# Reshaping an antibody against a plasmid stabilization protein

The target, a plasmid stabilization protein from Pseudomonadota: MRHFFSAEALSDLQRLHDFIAQENPAAASHVARELLDGISGLRRFPRMGKRVVIAPEQQAPDEIRDWLTGNYIVRYLILDDRIIILRIWHGKEDRG

The starting antibody Fv: VH: QVQLQESGPGLVAPSQSLSITCTVSGFDLEDYDVNWVRQPPGKGLEWLGMIDLESKTYYNSALKSRLSISKDNSKSQVFLKMNSLHTDDTARYYCARDWFIILDYWGQGTTVTVSS VL: DIVLTQSPASLSASVGETVTITCRASGNVAKILAWYQQKQGKSPQLLVYYATFLADGVPSRFSGSGSGTQYSLKINSLQPDDFGSYYCQHDDDGITFGGGTKLEIK

A model of the two together, with the target as the first chain:
Amino acid sequence: MRHFFSAEALSDLQRLHDFIAQENPAAASHVARELLDGISGLRRFPRMGKRVVIAPEQQAPDEIRDWLTGNYIVRYLILDDRIIILRIWHGKEDRG
Amino acid sequence: QVQLQESGPGLVAPSQSLSITCTVSGFDLEDYDVNWVRQPPGKGLEWLGMIDLESKTYYNSALKSRLSISKDNSKSQVFLKMNSLHTDDTARYYCARDWFIILDYWGQGTTVTVSS
Amino acid sequence: DIVLTQSPASLSASVGETVTITCRASGNVAKILAWYQQKQGKSPQLLVYYATFLADGVPSRFSGSGSGTQYSLKINSLQPDDFGSYYCQHDDDGITFGGGTKLEIK
Repeated sequence: MRHFFSAEALSDLQRLHDFIAQENPAAASHVARELLDGISGLRRFPRMGKRVVIAPEQQAPDEIRDWLTGNYIVRYLILDDRIIILRIWHGKEDRG
Repeated sequence: QVQLQESGPGLVAPSQSLSITCTVSGFDLEDYDVNWVRQPPGKGLEWLGMIDLESKTYYNSALKSRLSISKDNSKSQVFLKMNSLHTDDTARYYCARDWFIILDYWGQGTTVTVSS
Repeated sequence: DIVLTQSPASLSASVGETVTITCRASGNVAKILAWYQQKQGKSPQLLVYYATFLADGVPSRFSGSGSGTQYSLKINSLQPDDFGSYYCQHDDDGITFGGGTKLEIK
């Protein structure tokens, strides 16, 4: 099973990286590597993310999932032969 | 520490078959894909194919009829076989770990010379 | 099939100079593009992935840029250790490499 990024997910990743890189480029590279390594695990256990809830008592297709890692949410699509990363967000607006 | 090491025959006659073994350490083949890439002397890189963590294989369409990739997870080994060799198959052969469709760790490569 | 065309095929530059190597794709590769460095007699090493991300441990004097069909690798303040060949790479149900750029340092 292979994995690919949507255009939106690559843009999300770039935005998150650039935010950190303004202060510390080496830290940005390290965080990007750790995030992508975590996303790799979805290939071995593609259904470990949670089903997306569209509305109360309504869920998105089982093939669309959210996986939480550290401060990030990764939304992805499971296909027969690949995983497509749809979006990446910072998980919380309040950083304490 | 992630390492990949290729072991191959060195010299092979035309029309025969090539077999190369990639032995990996520092990661499990159940977690990562492995790619095969070759480089003829003085020339660029050419992708041959890959085997994913579930043992599904993908090949360069120009070479697909001559290639076979397999692995043994318990031995940490990936195998490349190429049939019907030509002198143009003379190259350095690499295995490389796939990280998000990018080759982050490469073996040192093994040189295979196809000559009568 | 996507074809990657690198330019220049070779270049010479002095230590301390800034150089730019380009990779043009025959179709939109949507930033699914990596750069590798291969020093003489060595295996390739990843420098840049997804067009702009530096691989872990790569000096910040390297940078990647581009979108669509046009991509570049820039090396600021060239060092003697930067001598070698550089390859771009795309993956679309199979890996394609550019033809390479040989960087010679005076």

The site combines a helical face, including Leu13, Leu36 and Arg43, with the N-terminal segment from Met1 to Phe5 and nearby Arg82. Antibody residues are marked VH or VL and numbered sequentially along each chain; unmarked residues are the target's. All structures and binding changes here come from computation, not experiment. Each mutant is made from, and compared with, the best design so far: the incumbent.

## The central pocket and its flanks

What do VH Leu53→Arg, VH Phe100→Ile and VL Asp93→Asn do together? The original residues respectively touch Arg43, fill a pocket among His3, Phe5, Leu36, Ile39 and Ser40, and pair with Arg82.

Predicted affinity holds level, so the starting design stays. VH Ile100 keeps most of the pocket contacts. VH Arg53 hydrogen-bonds to Ser40 but sits near the like-charged Arg43, and VL Asn93 gives up the salt bridge. Gains and losses may cancel.

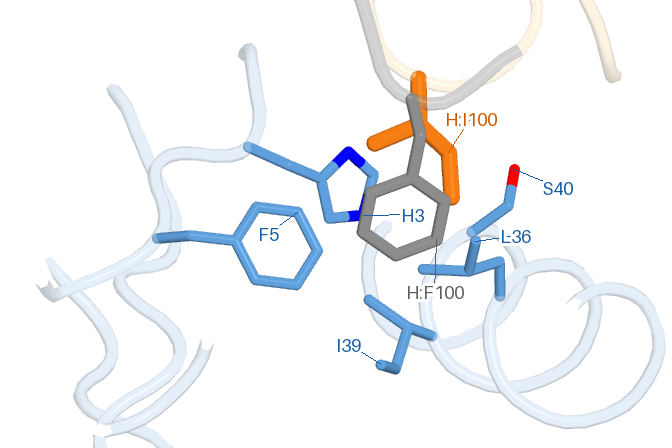
VH Phe100→Ile near His3, Phe5 and Leu36, with the old side chain gray, the new one orange and target residues blue. Throughout, dashed lines are the polar contacts of just the one model drawn; the discussion ignores those that don't recur across predictions.

How does VH Phe100→Asn fare in that pocket, alongside VL Phe53→Ile, where the ring lies against Leu13, Gln14, His17 and Ala32?

Computed binding goes up, and this mutant becomes the incumbent. VH Asn100 hydrogen-bonds to His3 and the Leu36 backbone, while VL Ile53 retains Leu13 and His17. Satisfying the pocket's polar groups may help, though neither replacement is tested alone.

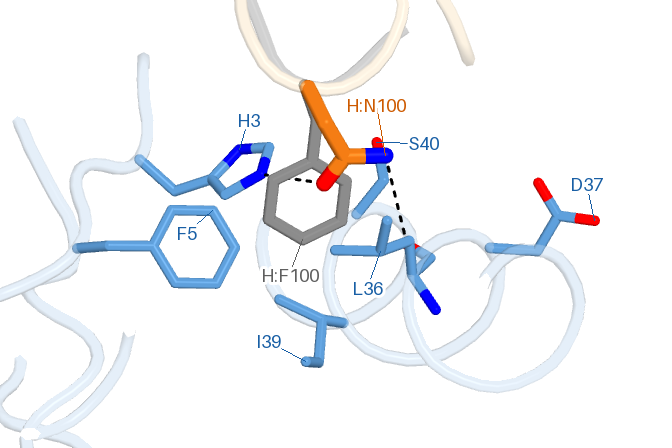
VH Phe100→Asn among His3, Leu36 and Ser40.

What about VH Asp52→Leu, at a residue hydrogen-bonded to the Met1 backbone?

This replacement is predicted to strengthen binding and is carried forward. The leucine rests against Arg2, as VH Ile101 now does, and VH Asn100 gains a hydrogen bond to Ser40. Arginine has a hydrocarbon stem, and covering it may be worth more than the old bond.

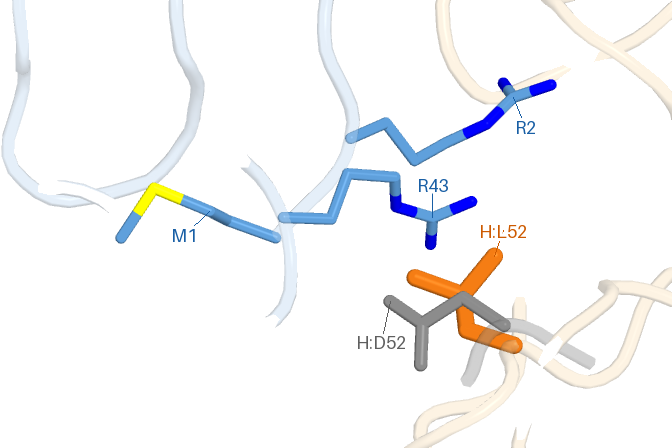
VH Asp52→Leu beside Met1 and Arg2.

What follows from VH Leu53→Ile, VH Ser55→Gly and the reversal VL Ile53→Phe? The leucine touches Arg43, the serine has no lasting contact, and the isoleucine now touches only Leu13.

Predicted affinity is higher, and all three enter the incumbent. VH Ile53 still meets Arg43, VH Gly55 stays clear of the target, and VL Phe53 spans Leu13, Gln14 and His17. That broader coverage could explain the gain, as could an easier VH loop turn with glycine.

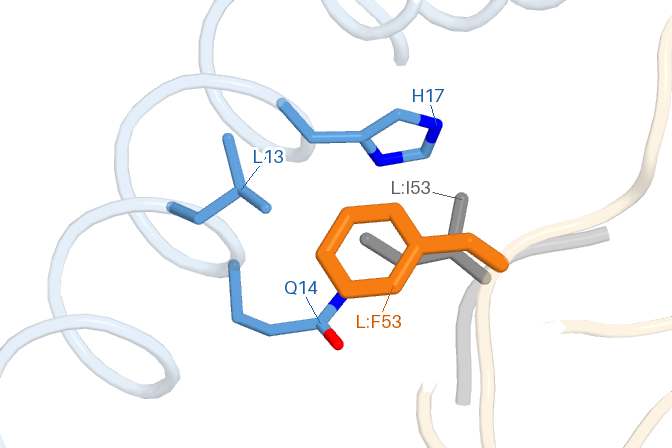
VL Ile53→Phe against Leu13, Gln14 and His17.

## Around the VL loops

How does the model respond to VL Asp93→Gln, where the aspartate pairs with Arg2 and Arg82 and touches Phe4?

Computed binding is essentially unchanged, and the incumbent stands. Glutamine lies against Phe4 and Arg82 and hydrogen-bonds to the Asp81 backbone, perhaps offsetting the lost salt bridges.

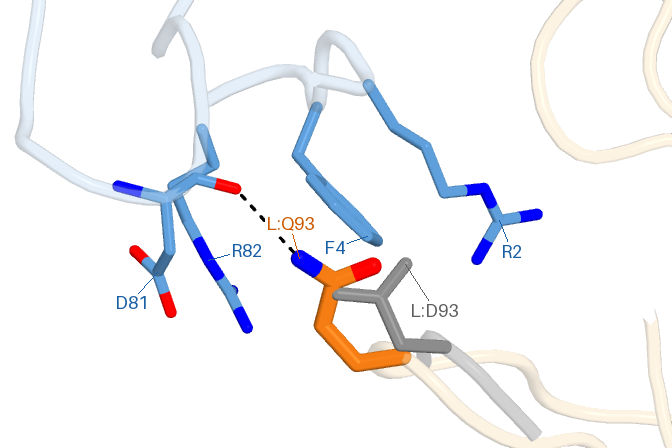
VL Asp93→Gln among Arg2, Phe4, Asp81 and Arg82.

What comes of VH Ile101→Leu, VL Phe53→Leu and VL Asp91→Glu? The isoleucine touches Arg2 and Phe4, the ring covers Leu13, Gln14 and His17, and the aspartate pairs with Arg2.

Predicted affinity barely moves, and none is adopted. The leucines let go of Arg2 and Gln14 respectively, while glutamate keeps the salt bridge. New contacts nearby, including VL Tyr50 with Leu13, may compensate.

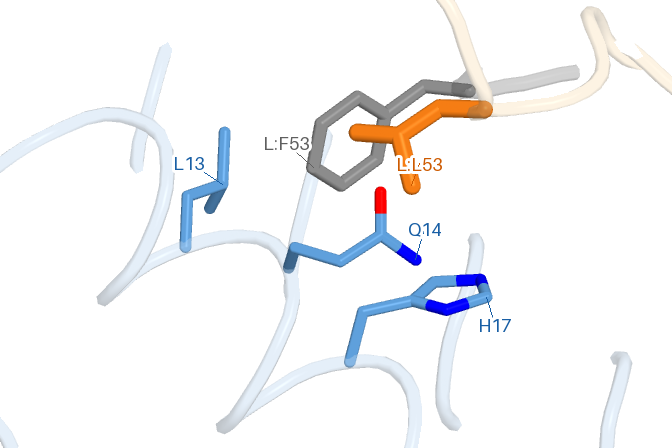
VL Phe53→Leu near Leu13, Gln14 and His17.

What happens with VL Tyr50→Arg and VL Phe53→Arg? The tyrosine covers Phe5, Leu10 and Leu36, next to the phenylalanine's patch at Leu13, Gln14 and His17.

Computed binding goes down sharply, so the mutant is dropped. VL Arg53 hydrogen-bonds to Gln14 and His17 and pairs with Asp18, but VL Arg50 only grazes the leucines. The polar gains probably cannot repay the lost hydrophobic cover.

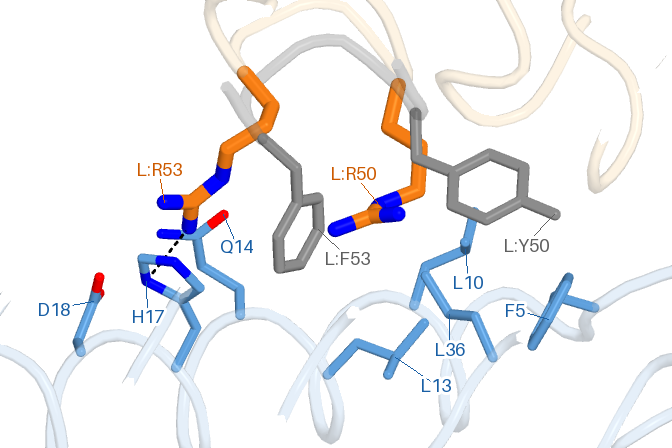
VL Tyr50→Arg and VL Phe53→Arg near Phe5, Leu10, His17 and Asp18.

How do VL Asp56→Tyr and VL Asp93→Tyr compare with the incumbent? The first aspartate brushes Ser29, His30 and Arg33; the second contacts Arg2, Phe4 and Arg82.

The mutant is level in predicted affinity and is not kept. VL Tyr56 finds no stable partner, while VL Tyr93 lies against its predecessor's partners and bonds to the Arg2 and Asp81 backbones. Charge again seems optional at VL 93.

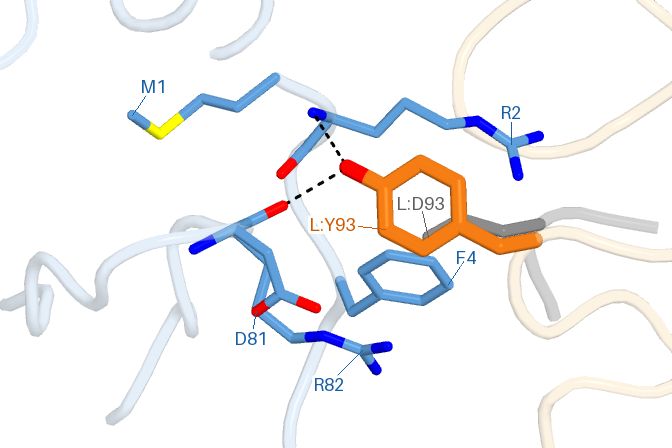
VL Asp93→Tyr among Arg2, Phe4, Asp81 and Arg82.

## Near Arg43 and Leu10

What is the effect of VH Ile53→Gln, at the residue resting on Arg43?

Computed binding stays about the same, as does the incumbent's sequence. Glutamine rests on Arg43 too, suggesting that this contact needs no strictly hydrophobic side chain.

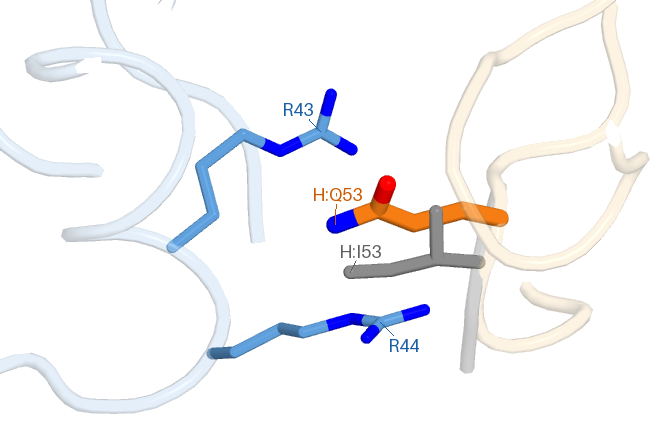
VH Ile53→Gln beside Arg43 and Arg44.

And VL Lys31→Met, where the lysine just reaches Leu10?

The replacement leaves predicted affinity much as it was and is set aside. Methionine also skims Leu10, probably too lightly for its hydrophobicity to matter.

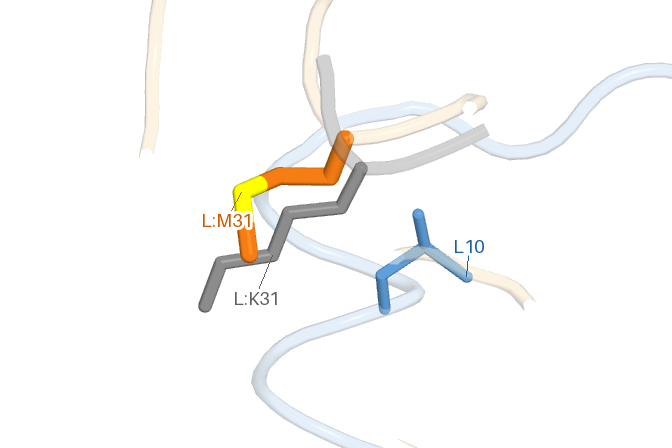
VL Lys31→Met near Leu10.

## The VH loops and their VL partners

What results from VH Trp99→Glu with VL Thr52→Leu? The tryptophan lies across Arg33, Leu36 and Asp37 and hydrogen-bonds to Asp37; the threonine bonds to Gln14.

Predicted affinity is much lower, and the incumbent remains. Glutamate bonds to Ser40 but loses the ring's broad contact and brings negative charge near Asp37. Leucine touches Gln14 but cannot hydrogen-bond with its side chain. Either replacement could be costly.

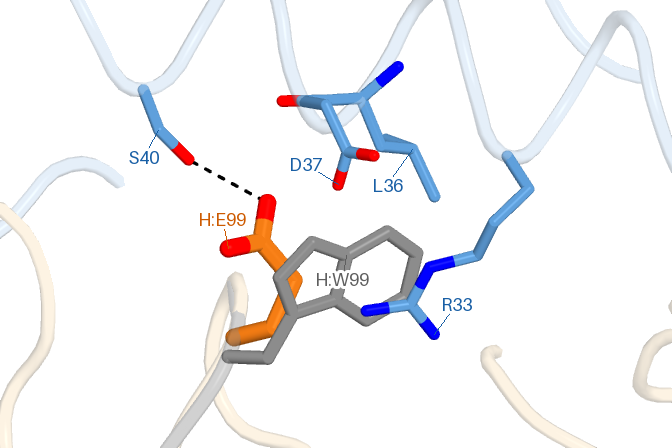
VH Trp99→Glu near Arg33, Leu36, Asp37 and Ser40.

How about VH Leu52→Trp, where the leucine leans on Arg2?

It is predicted to weaken binding and is discarded. Tryptophan touches Met1 as well as Arg2, but VL Asp92 loses its salt bridge to Arg82. The larger ring may shift the fit, though the contacts give no firm explanation.

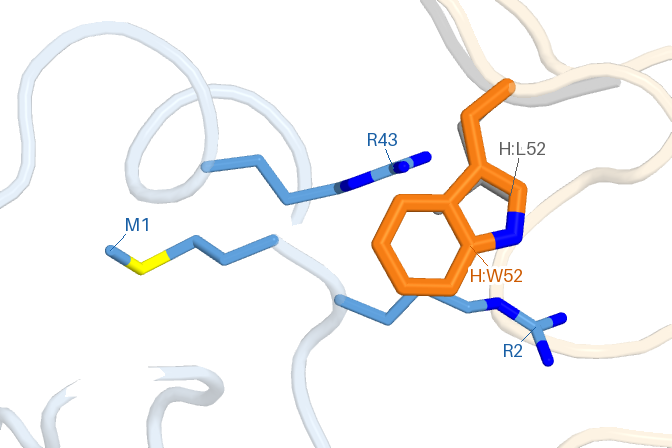
VH Leu52→Trp beside Met1 and Arg2.

Where do VH Glu54→Asp, VH Asn100→His and VL Asp91→Glu lead? VH Glu54 hydrogen-bonds to the Met1 backbone, VH Asn100 to His3, Ser40 and the Leu36 backbone, and VL Asp91 pairs with Arg2.

Computed binding falls steeply, and none is retained. Histidine preserves the pocket's hydrogen bonds and glutamate the salt bridge, but VH Asp54 hardly reaches Met1. Salt bridges elsewhere, to Arg33 and Arg82, disappear. The VL replacement was tolerated earlier, so the VH pair is more suspect.

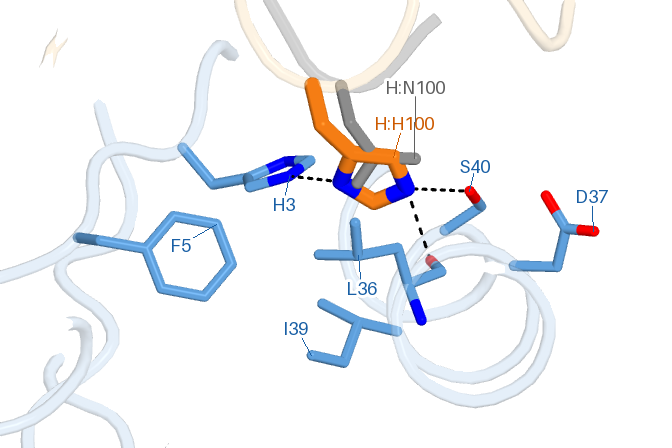
VH Asn100→His among His3, Leu36, Ile39 and Ser40.

What do VH Glu54→Phe, VL Phe53→Val and VL Asp92→Tyr produce? The old residues respectively bond to the Met1 backbone, cover the Leu13–His17 patch and pair with Arg82.

The combination is predicted to weaken binding greatly and is passed over. VH Phe54 lies on Arg44 instead, VL Val53 merely brushes Gln14, and VL Tyr92 touches Phe4 and hydrogen-bonds to Arg82. Uncovering the patch and removing acids near a basic surface may both hurt.

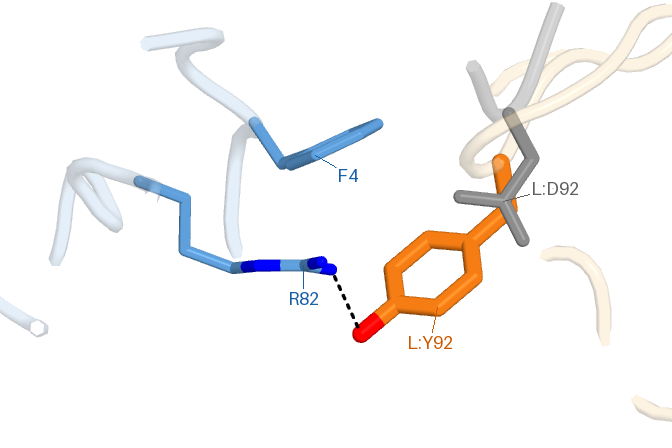
VL Asp92→Tyr beside Phe4 and Arg82.

What of VH Glu54→Asp, VH Trp99→Asn and VL Thr52→Ser? These positions hydrogen-bond to the Met1 backbone, Asp37 and Gln14 respectively, with the tryptophan also covering Arg33 and Leu36.

Predicted affinity is far lower, leaving the incumbent in place. Each hydrogen bond survives, but VH Asn99 packs against Leu36 alone, and VL Tyr50 slips off that leucine. Lost ring surface is a plausible cause, although the other replacements may contribute.

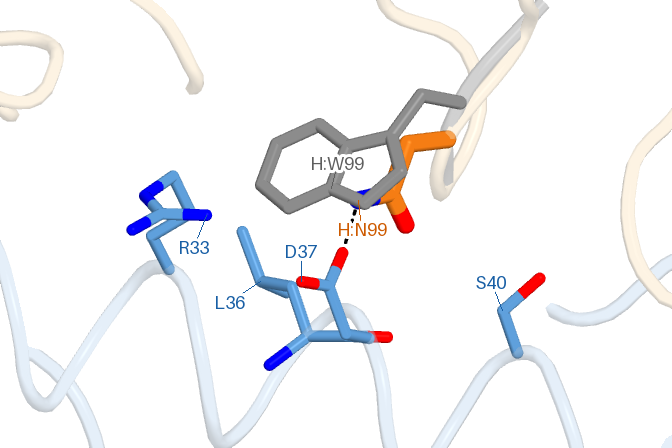
VH Trp99→Asn near Arg33, Leu36 and Asp37.

## The whole interface

The best design carries VH Asp52→Leu, Leu53→Ile, Ser55→Gly and Phe100→Asn, with the original VL. It is confidently modelled on the target, and its predicted affinity is far higher than at the start.

Its sequence: VH: QVQLQESGPGLVAPSQSLSITCTVSGFDLEDYDVNWVRQPPGKGLEWLGMILIEGKTYYNSALKSRLSISKDNSKSQVFLKMNSLHTDDTARYYCARDWNIILDYWGQGTTVTVSS VL: DIVLTQSPASLSASVGETVTITCRASGNVAKILAWYQQKQGKSPQLLVYYATFLADGVPSRFSGSGSGTQYSLKINSLQPDDFGSYYCQHDDDGITFGGGTKLEIK

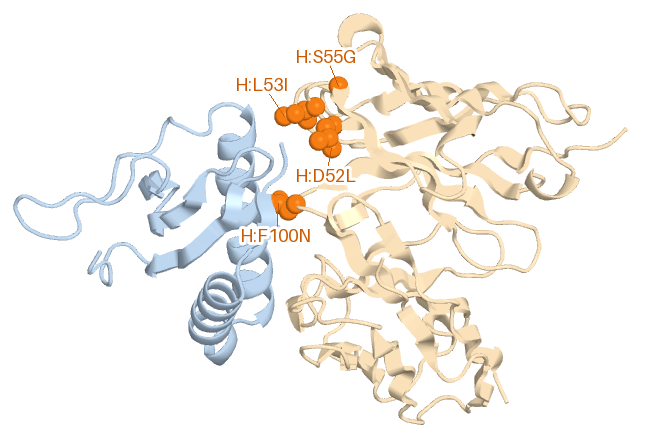
The final complex, with the target pale blue, the antibody pale orange and side chains that differ from the start as orange spheres.

What does this target want? The predictions favor broad aromatic cover on its helical face: VH Trp99 over Arg33, Leu36 and Asp37, VL Tyr50 over Phe5, Leu10 and Leu36, and VL Phe53, or possibly leucine, over Leu13 and His17. They favor a small hydrogen-bonding side chain at VH 100, and leucine rather than aspartate or tryptophan at VH 52, against Arg2.

Around this core, the best model keeps VH Glu54 bonded to Met1, VL Thr52 bonded to Gln14, and aspartates such as VH Asp31, VH Asp33, VL Asp91 and VL Asp92 paired with arginines. VH 53 and VL 31, 56 and 93 appear tolerant.

The predictions argue against trading the aromatic rings for charged or much smaller side chains, and against replacing VH Glu54, though those warnings all rest on combined replacements.